Designing a minibinder for a bacterial helix-turn-helix protein

A phenylalanine on one of the target's helices offered a broad aromatic surface, and three residues of the starting binder lay against it. The target was a bacterial helix-turn-helix domain-containing protein, and the binder was a helical minibinder of 66 residues. All structures and binding outcomes here were computed predictions of the interface and its quality, unsupported by any experiment.

Target sequence: MIATATKRRPTQVKINAEHYAQLLAAVRPSVIGSEAEYERVNTEINQLLKKGARLSPEENRLLELLTWLVAKYDDEHYQIPDAAAHEVIQFLMEERGLRNKDLEPLLGSRGVTSEVINGKRKPSKPQIKALAEFFQVKPTLFLSLD

Starting binder sequence: MSSEEILKKLLEKYMEPKDAEEIVKSFSPTDQAVLAQRVRKQAPYGERGLLRVPIFISLLYQASKQ

The two are predicted to dock like this:
């Protein structure tokens, strides 16, 4: 029982491999090397978003891939900050009047806690789980898309 | 505006209002507050920054349906 749970991905989505292959063949995602390619990929993203709640699991997997490609290009060519774990942590702390000391039981030493809260260190998976349980929010809300 | 209204208005730029409402209501009030804060943080960076939030919301919604 326990052994099988420790090997699973954080999000386990079953997809139809043939459908996903057809989507890849149509969209042709690759590393973005130009503004024109960046704009083309953003157009594909907008088309996926228009499907709203009707996205298939395969289309959602493609959306995730296209987002990673765009984020890589942004990191190289623009200074667009992403929502990072420390900003979510700080927001929730402010809402609840918490101090760094209050998170030490979740995050570890005083130094590690300060670094995570201030964005000098990304929280580990166990730390994200502890934060999500403590704050009663989905753990994925602490993750960025990049 | 409430967190719910912020998220609905954002999503309605990209999808039908019925879909936007379905997606937003799938999140708890606390989840909605965190997501609305992401909107506020990204808004000053224009459409490139703001677009990241509806993508993130869509990915979270689909994961919750599994």
């Amino acid at each position: 029982m326990i052994a099988t749970a420790t090997k699973r991905r954080p999000t386990q989505v079953k997809i139809n491999a043939e459908h996903y292959a057809q989507l890849l063949a149509a969209v042709r995602p690759s590393v973005i090397g130009s503004e024109a390619e960046y704009e083309r990929v953003n157009t594909e993203i907008n088309q996926l978003l228009k499907k709203g709640a009707r996205l298939s699991p395969e289309e959602n997997r493609l959306l995730e891939l296209l987002t990673w490609l765009v984020a890589k290009y942004d990191d190289e060519h623009y200074q667009i900050p992403d929502a990072a774990a420390h900003e979510v942590i700080q927001f929730l702390m402010e809402e609840r009047g918490l101090r760094n000391k209050d998170l030490e039981p979740l995050l570890g030493s005083r130094g590690v806690t300060s670094e995570v809260i201030n964005g000098k260190r990304k929280p580990s998976k166990p730390q994200i789980k502890a934060l999500a349980e403590f704050f009663q929010v989905k753990p994925t809300l602490f993750l960025s898309l990049d | 505006m409430s967190s719910e209204e912020i998220l609905k208005k954002l999503l309605e730029k990209y999808m039908e209002p019925k879909d936007a409402e379905e997606i937003v209501k799938s999140f708890s009030p606390t989840d909605q507050a965190v997501l609305a804060q992401r909107v506020r943080k990204q808004a000053p960076y224009g459409e490139r920054g703001l677009l990241r939030v509806p993508i993130f919301i869509s990915l979270l919604y689909q994961a919750s349906k599994q």

That phenylalanine was the target's F91, which binder helix 3 covered along with V88, L92 and L141. Binder helix 4 met a second hydrophobic patch, formed by target I45, L49 and L63, and extended two arginines toward target E35, D74 and D82. Binder helices 1 and 2 lay along the target segment from L49 to R54. Each candidate was compared with the reference, meaning the best design so far, initially the starting sequence.

Candidate 1. Together, the binder replacements D19E, Y45V and Q62H were predicted to diminish binding greatly. In the reference, D19 formed a salt bridge with target R54, Y45 rested on target P81, and Q62 met target L55 and N60. Glutamate kept the charge but lengthened the side chain, valine removed an aromatic ring, and histidine replaced a flexible amide. The candidate could not be placed reliably, so no single cause emerged.

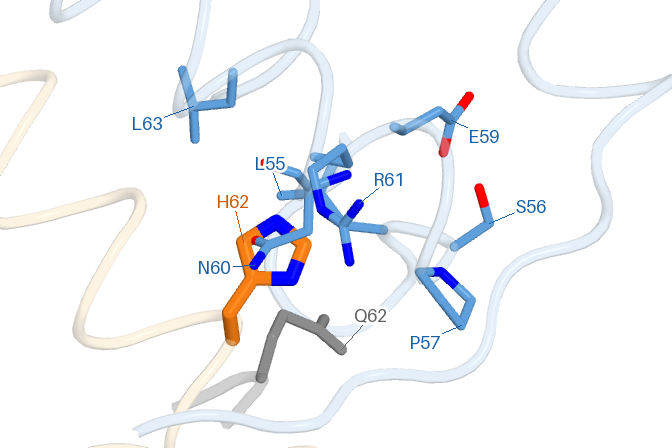
Q62H is overlaid on the reference pose near target L55, N60 and L63, with the old side chain gray, the new one orange and target residues blue. In every panel, a dashed line is a polar contact in that particular model; a bond that most other predictions lack is treated as absent in the text.

Candidate 2. For M15L, Y45H and L51W, the predicted effect was strongly negative. Binder M15 had lain against target K50 and G52, and Y45 against P81, while L51 only grazed target N42, N46 and L49. Tryptophan may have needed more room than that position offered, but the model gave no dependable arrangement in which to check this.

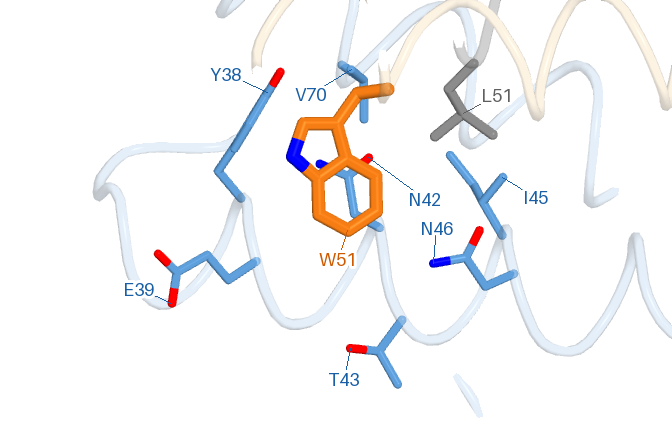
L51W is overlaid on the reference pose near target Y38, N42, I45 and N46.

Candidate 3. G49A left predicted binding essentially unchanged and was not kept. Glycine and alanine both just brushed target I80. Alanine generally suits a helix better than glycine, but its extra methyl group added no appreciable contact here.

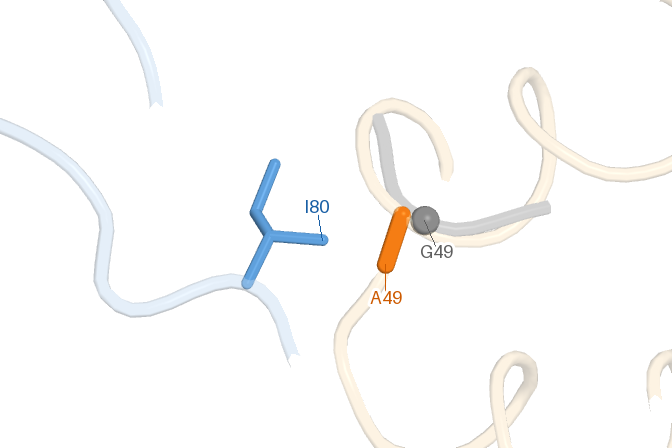
G49A is shown beside target I80.

Candidate 4. The single replacement Y14R was predicted to diminish binding sharply. In binder helix 1, Y14 had leaned on target L49 and shared a backbone-to-backbone hydrogen bond with target K50. No trustworthy complex emerged with arginine. Since arginine could in principle make the same backbone bond, the likelier problem was the exchange of an aromatic ring for a positive charge beside a leucine and a lysine.

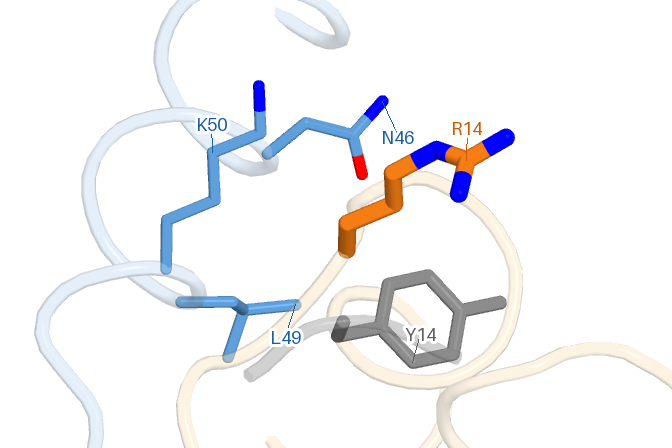
Y14R is superimposed on the reference pose beside target N46, L49 and K50.

Candidate 5. Combining M15N, D19Q and R48Y had a large negative predicted effect. Binder R48, in helix 4, had paired with target E35 and hydrogen-bonded to target Y38 and Y78. The candidate removed that charge and the one on D19 facing target R54, while making position 15 polar. Losing both salt bridges was a plausible cause, though the new binding geometry remained uncertain.

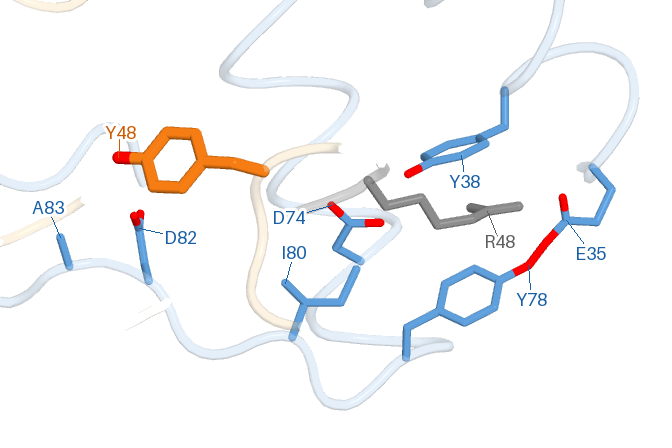
R48Y is overlaid on the reference pose among target E35, Y38, D74 and Y78.

Candidate 6. Y14M, R48M and L51S were predicted to diminish binding severely. Methionine offered neither the ring that Y14 had set against target L49 nor the charge that R48 had presented to target E35. Serine put a small polar group at a position of only light contact. With no reliable placement for the candidate, these possible costs could not be separated.

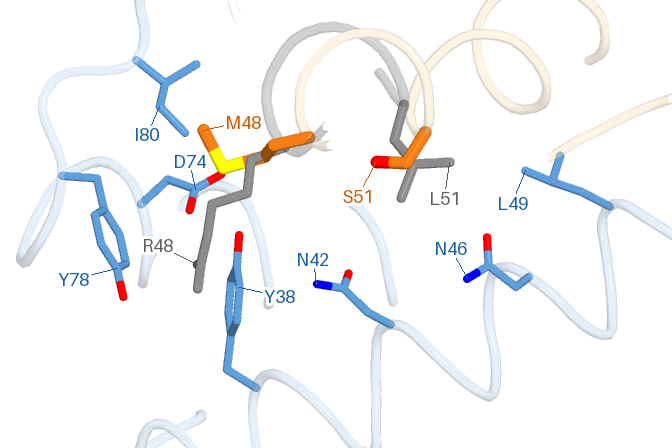
R48M and L51S are overlaid on the reference pose near target Y38, N42, L49 and Y78.

Candidate 7. The predicted effect of K18E, Q37S and S58M was about neutral, and the reference stayed. K18E removed a positive charge near target R54, but the glutamate found no consistent partner. S37 still met target F91, and M58 settled against target L49, G52 and L55, where serine had made little contact. Binder Y14 also reached target N46. More contact did not automatically mean a better prediction.

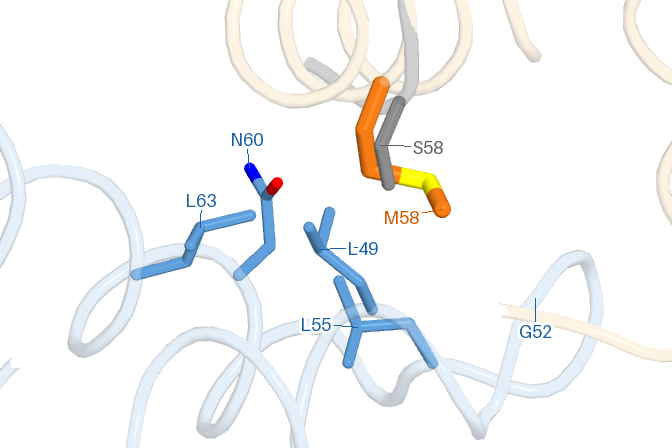
S58M is shown with target L49, G52, L55, N60 and L63.

Candidate 8. S58T was predicted to boost binding, and this candidate became the reference. Serine in binder helix 4 had only skimmed target L49, L55, N60 and L63, whereas threonine sat against L49. Threonine kept the hydroxyl and added one methyl group, which probably filled a small space beside the leucine.

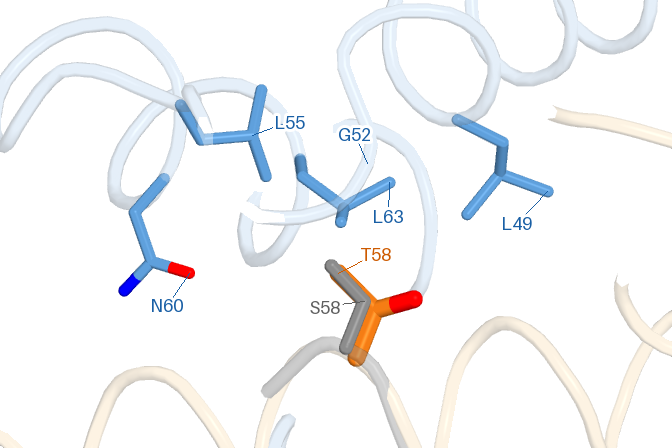
S58T is shown among target L49, L55, N60 and L63.

Candidate 9. Made on the new reference, D19N, I23L and S26L had a strongly negative predicted effect. Binder D19 had paired with target R54, I23 had covered target G52 and A53, and S26 had scarcely reached target K138. Asparagine resembled aspartate in size but lacked its charge, and leucine branched differently from isoleucine. Either could have unsettled helix 2 against the target loop, but the complex was too uncertain to tell.

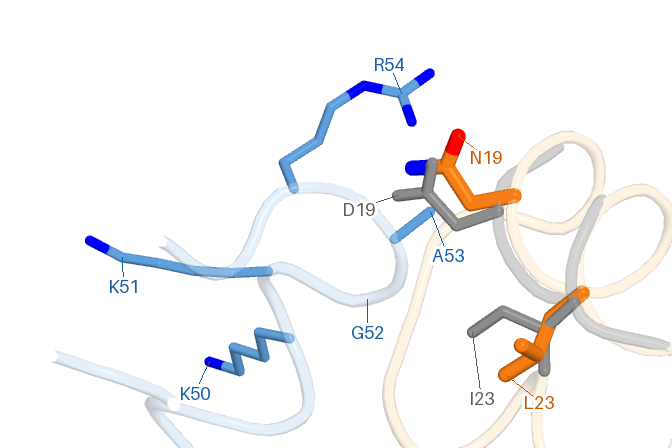
D19N and I23L are superimposed on the reference pose beside target G52, A53 and R54.

Candidate 10. With D19G, R38L and R48Q, binding was predicted to diminish greatly. G19 lost the salt bridge to target R54. L38 stayed against target A83 but lacked arginine's hydrogen bonds to the backbone of target L141 and L143. Q48 still met target Y38 and Y78, without the salt bridge to E35. Binder R52 gained a salt bridge to target D82, apparently too little to offset so much lost polar contact.

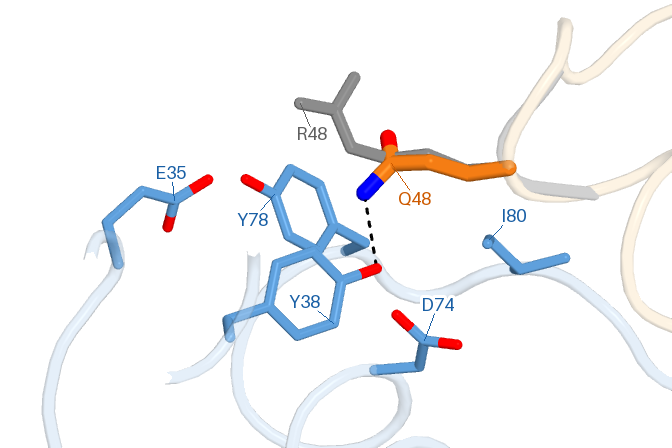
R48Q is shown with target E35, Y38 and Y78.

Candidate 11. The predicted effect of K18M, R38Y and L59D was negative by a wide margin. The binder adopted a different pose, in which Y38 lay on target L141 without the former backbone hydrogen bonds. L59 had contacted target I2, L63 and E64, but D59 had no lasting partner, and position 18 had none before or after. An acid facing a leucine and a glutamate was a likely liability, although it was not tested alone.

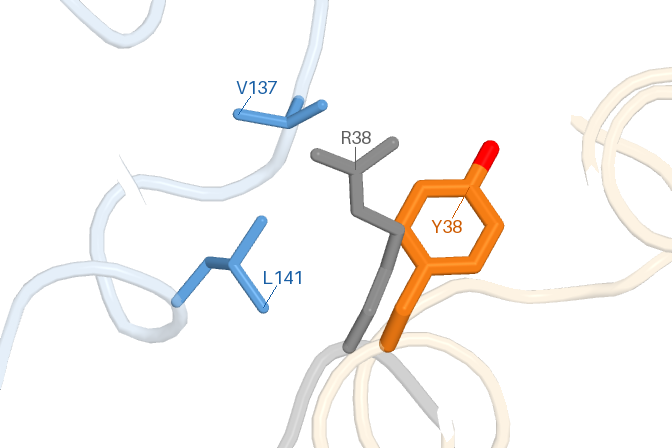
R38Y is shown near target V137 and L141, with the old binder overlaid on the new pose.

Candidate 12. Q37F made no appreciable difference to predicted binding and was set aside. In binder helix 3, glutamine already lay against target F91. Phenylalanine kept that contact and reached target E87, while binder R48 picked up target I80. As with the earlier serine, the contact with F91 did not seem to demand a particular side chain.

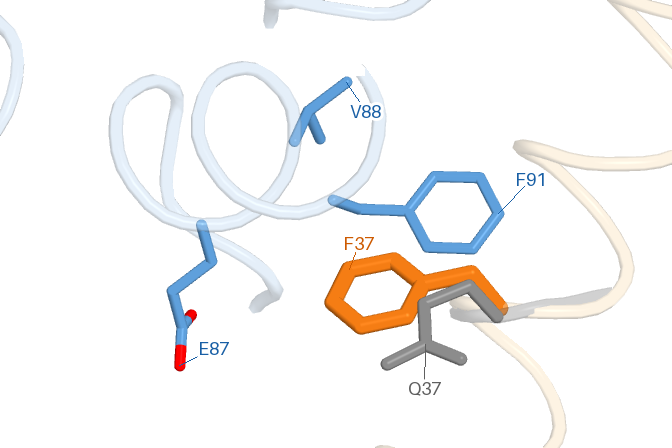
Q37F is shown beside target E87, V88 and F91.

Candidate 13. T58F was predicted to diminish binding substantially. The ring reached target G52, L55 and L63 as well as L49, but binder R52 lost its salt bridge to target D74 and binder Y61 left target A53. A rigid, bulky group may have displaced helix 4. That reading fitted the success of compact threonine and the apparent tolerance of flexible methionine.

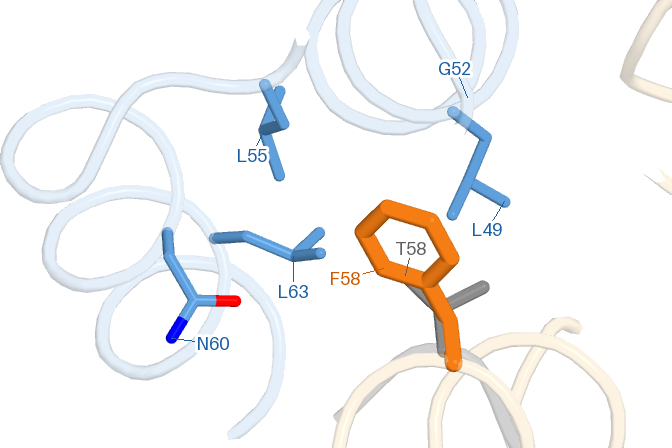
T58F is shown among target L49, G52, L55 and L63.

Candidate 14. Q37M, G49H and L51I together had a negative predicted effect. Each added contact: M37 met target V88 as well as F91, H49 rested on target I80, and I51 on target L49. Binder R38 and Q42 also reached target L145, while R52 lost its contact with I80. Histidine may have competed with R52 for space, but the contacts did not clearly explain the decline.

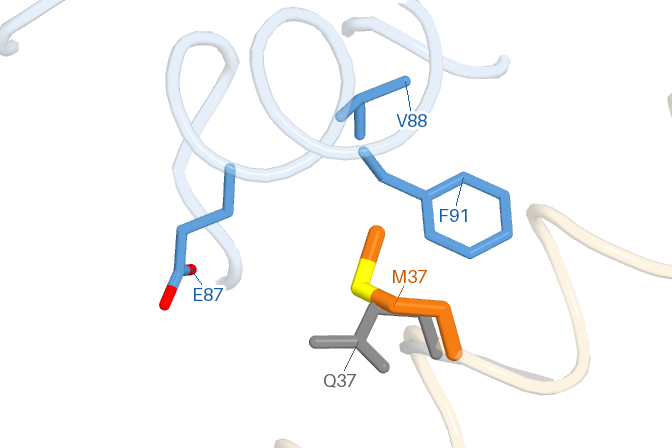
Q37M is shown next to target E87, V88 and F91.

Candidate 15. On its own, R38I was predicted to diminish binding. Isoleucine kept the contact with target A83, but its side chain could not hydrogen-bond to the backbone of target L141 and L143. Binder R52 gained a salt bridge to target D82 and lost contact with I80. The short, branched side chain probably supplied too little new packing in return for the lost bonds.

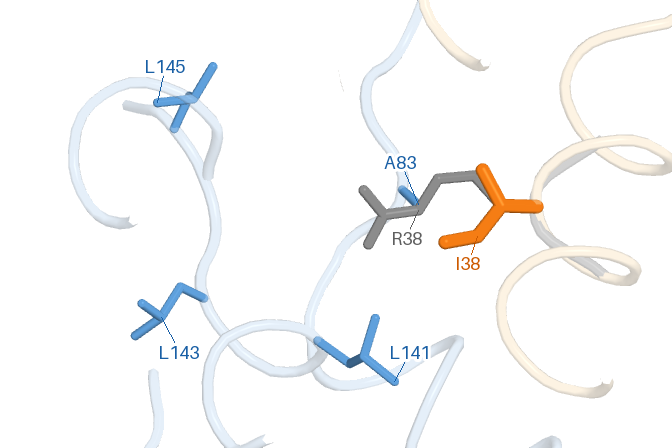
R38I is shown with target A83, L141, L143 and L145.

Candidate 16. For F56W, the predicted effect was large and negative. F56, in binder helix 4, had nestled against target L141 and L145, whereas tryptophan merely grazed target M1. Binder R38 lost both hydrogen bonds to the target backbone, and D19 lost contact with target G52. Such widely spread changes suggested that the larger ring had shifted the binder.

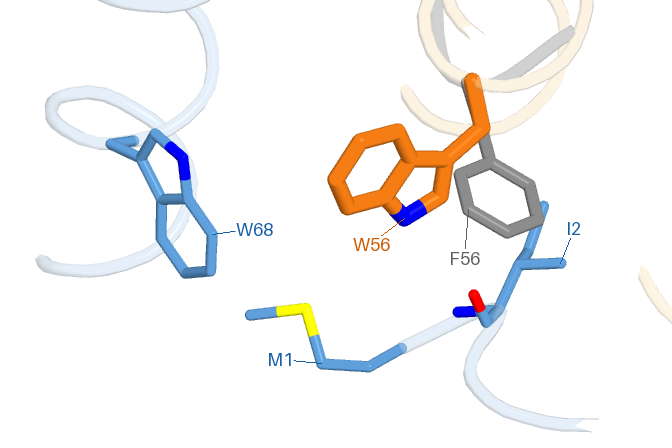
F56W is shown near target M1, I2 and W68, with the old binder overlaid on the new pose.

Candidate 17. L35V, Q37F and F56W were predicted to diminish binding, though less than F56W alone. Here W56 stayed against target L141 and L145, while the shorter V35 nearly lost contact with L141. F37 met target E87 and F91, and binder R48 reached target I80. Shrinking position 35 may have made room for tryptophan, but its role could not be separated from that of Q37F.

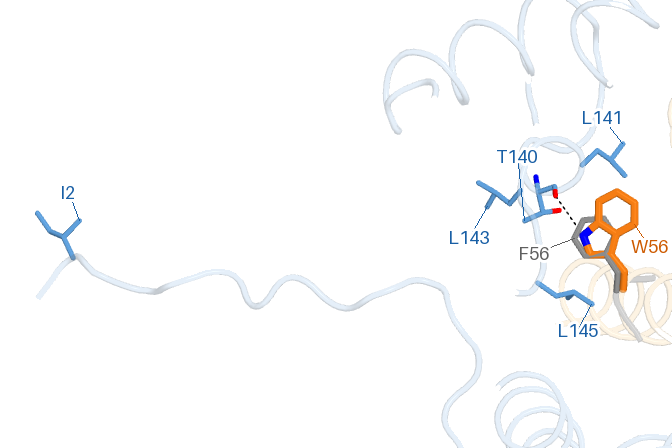
F56W is shown beside target T140, L141, L143 and L145.

Candidate 18. Q37F, R38F and P54A were predicted to boost binding, and all three entered the reference. F37 lay on target E87 and F91. F38 gave up arginine's hydrogen bonds but covered target V88 as well as A83, and A54, like proline, hardly met target L49. Binder R48 traded packing against target Y38 for I80, R52 switched its salt bridge from target D74 to D82, and F56 reached target T140. Broader hydrophobic cover may have helped, as may removing a proline from helix 4. Q37F alone had been neutral and the other two were never isolated, so the credit belonged to the combination.

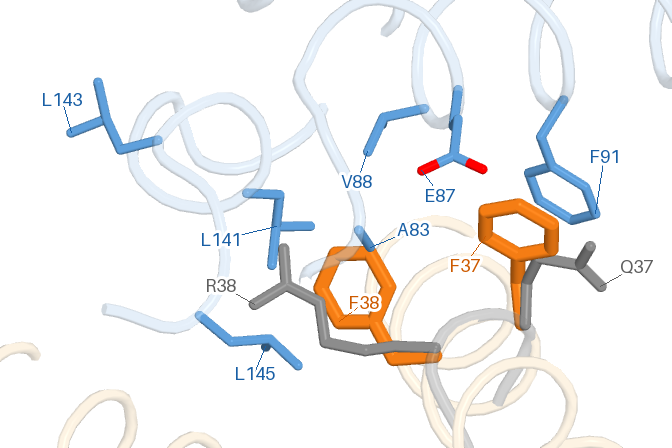
R38F and Q37F are shown with target A83, E87, V88 and F91.

The best design overall was candidate 18, which carried S58T, Q37F, R38F and P54A. Its interface was modelled with confidence, and it was predicted to bind better than the starting design.

Final binder sequence: MSSEEILKKLLEKYMEPKDAEEIVKSFSPTDQAVLAFFVRKQAPYGERGLLRVAIFITLLYQASKQ

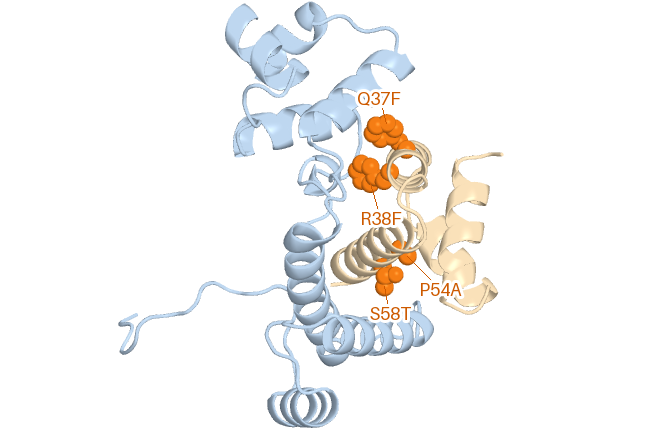
The final complex is shown with the target pale blue, the binder pale orange and the side chains changed from the start as orange spheres.

The predictions favored closely sized side chains on both hydrophobic patches. Around target L49 and L63, the interface rested on binder Y14, I55, T58 and L59. Single replacements supported tyrosine over arginine at 14, and threonine over serine or phenylalanine at 58. Around target V88, F91 and L141, it rested on binder V34, L35, F37, F38 and F56. Position 37 appeared permissive, whereas 56 preferred phenylalanine to tryptophan. Position 38 was served by hydrogen-bonding arginine or, alongside Q37F and P54A, by phenylalanine.

Beside these patches, the favored designs matched charges, with binder D19 facing target R54, R48 facing E35, and R52 facing D74 or D82. Every candidate that changed D19 or R48 fared much worse, though always with other replacements present. The predictions therefore favored keeping those pairs, and avoiding arginine at 14, isoleucine at 38, oversized rings at 56 and 58 and, less certainly, an acid at 59.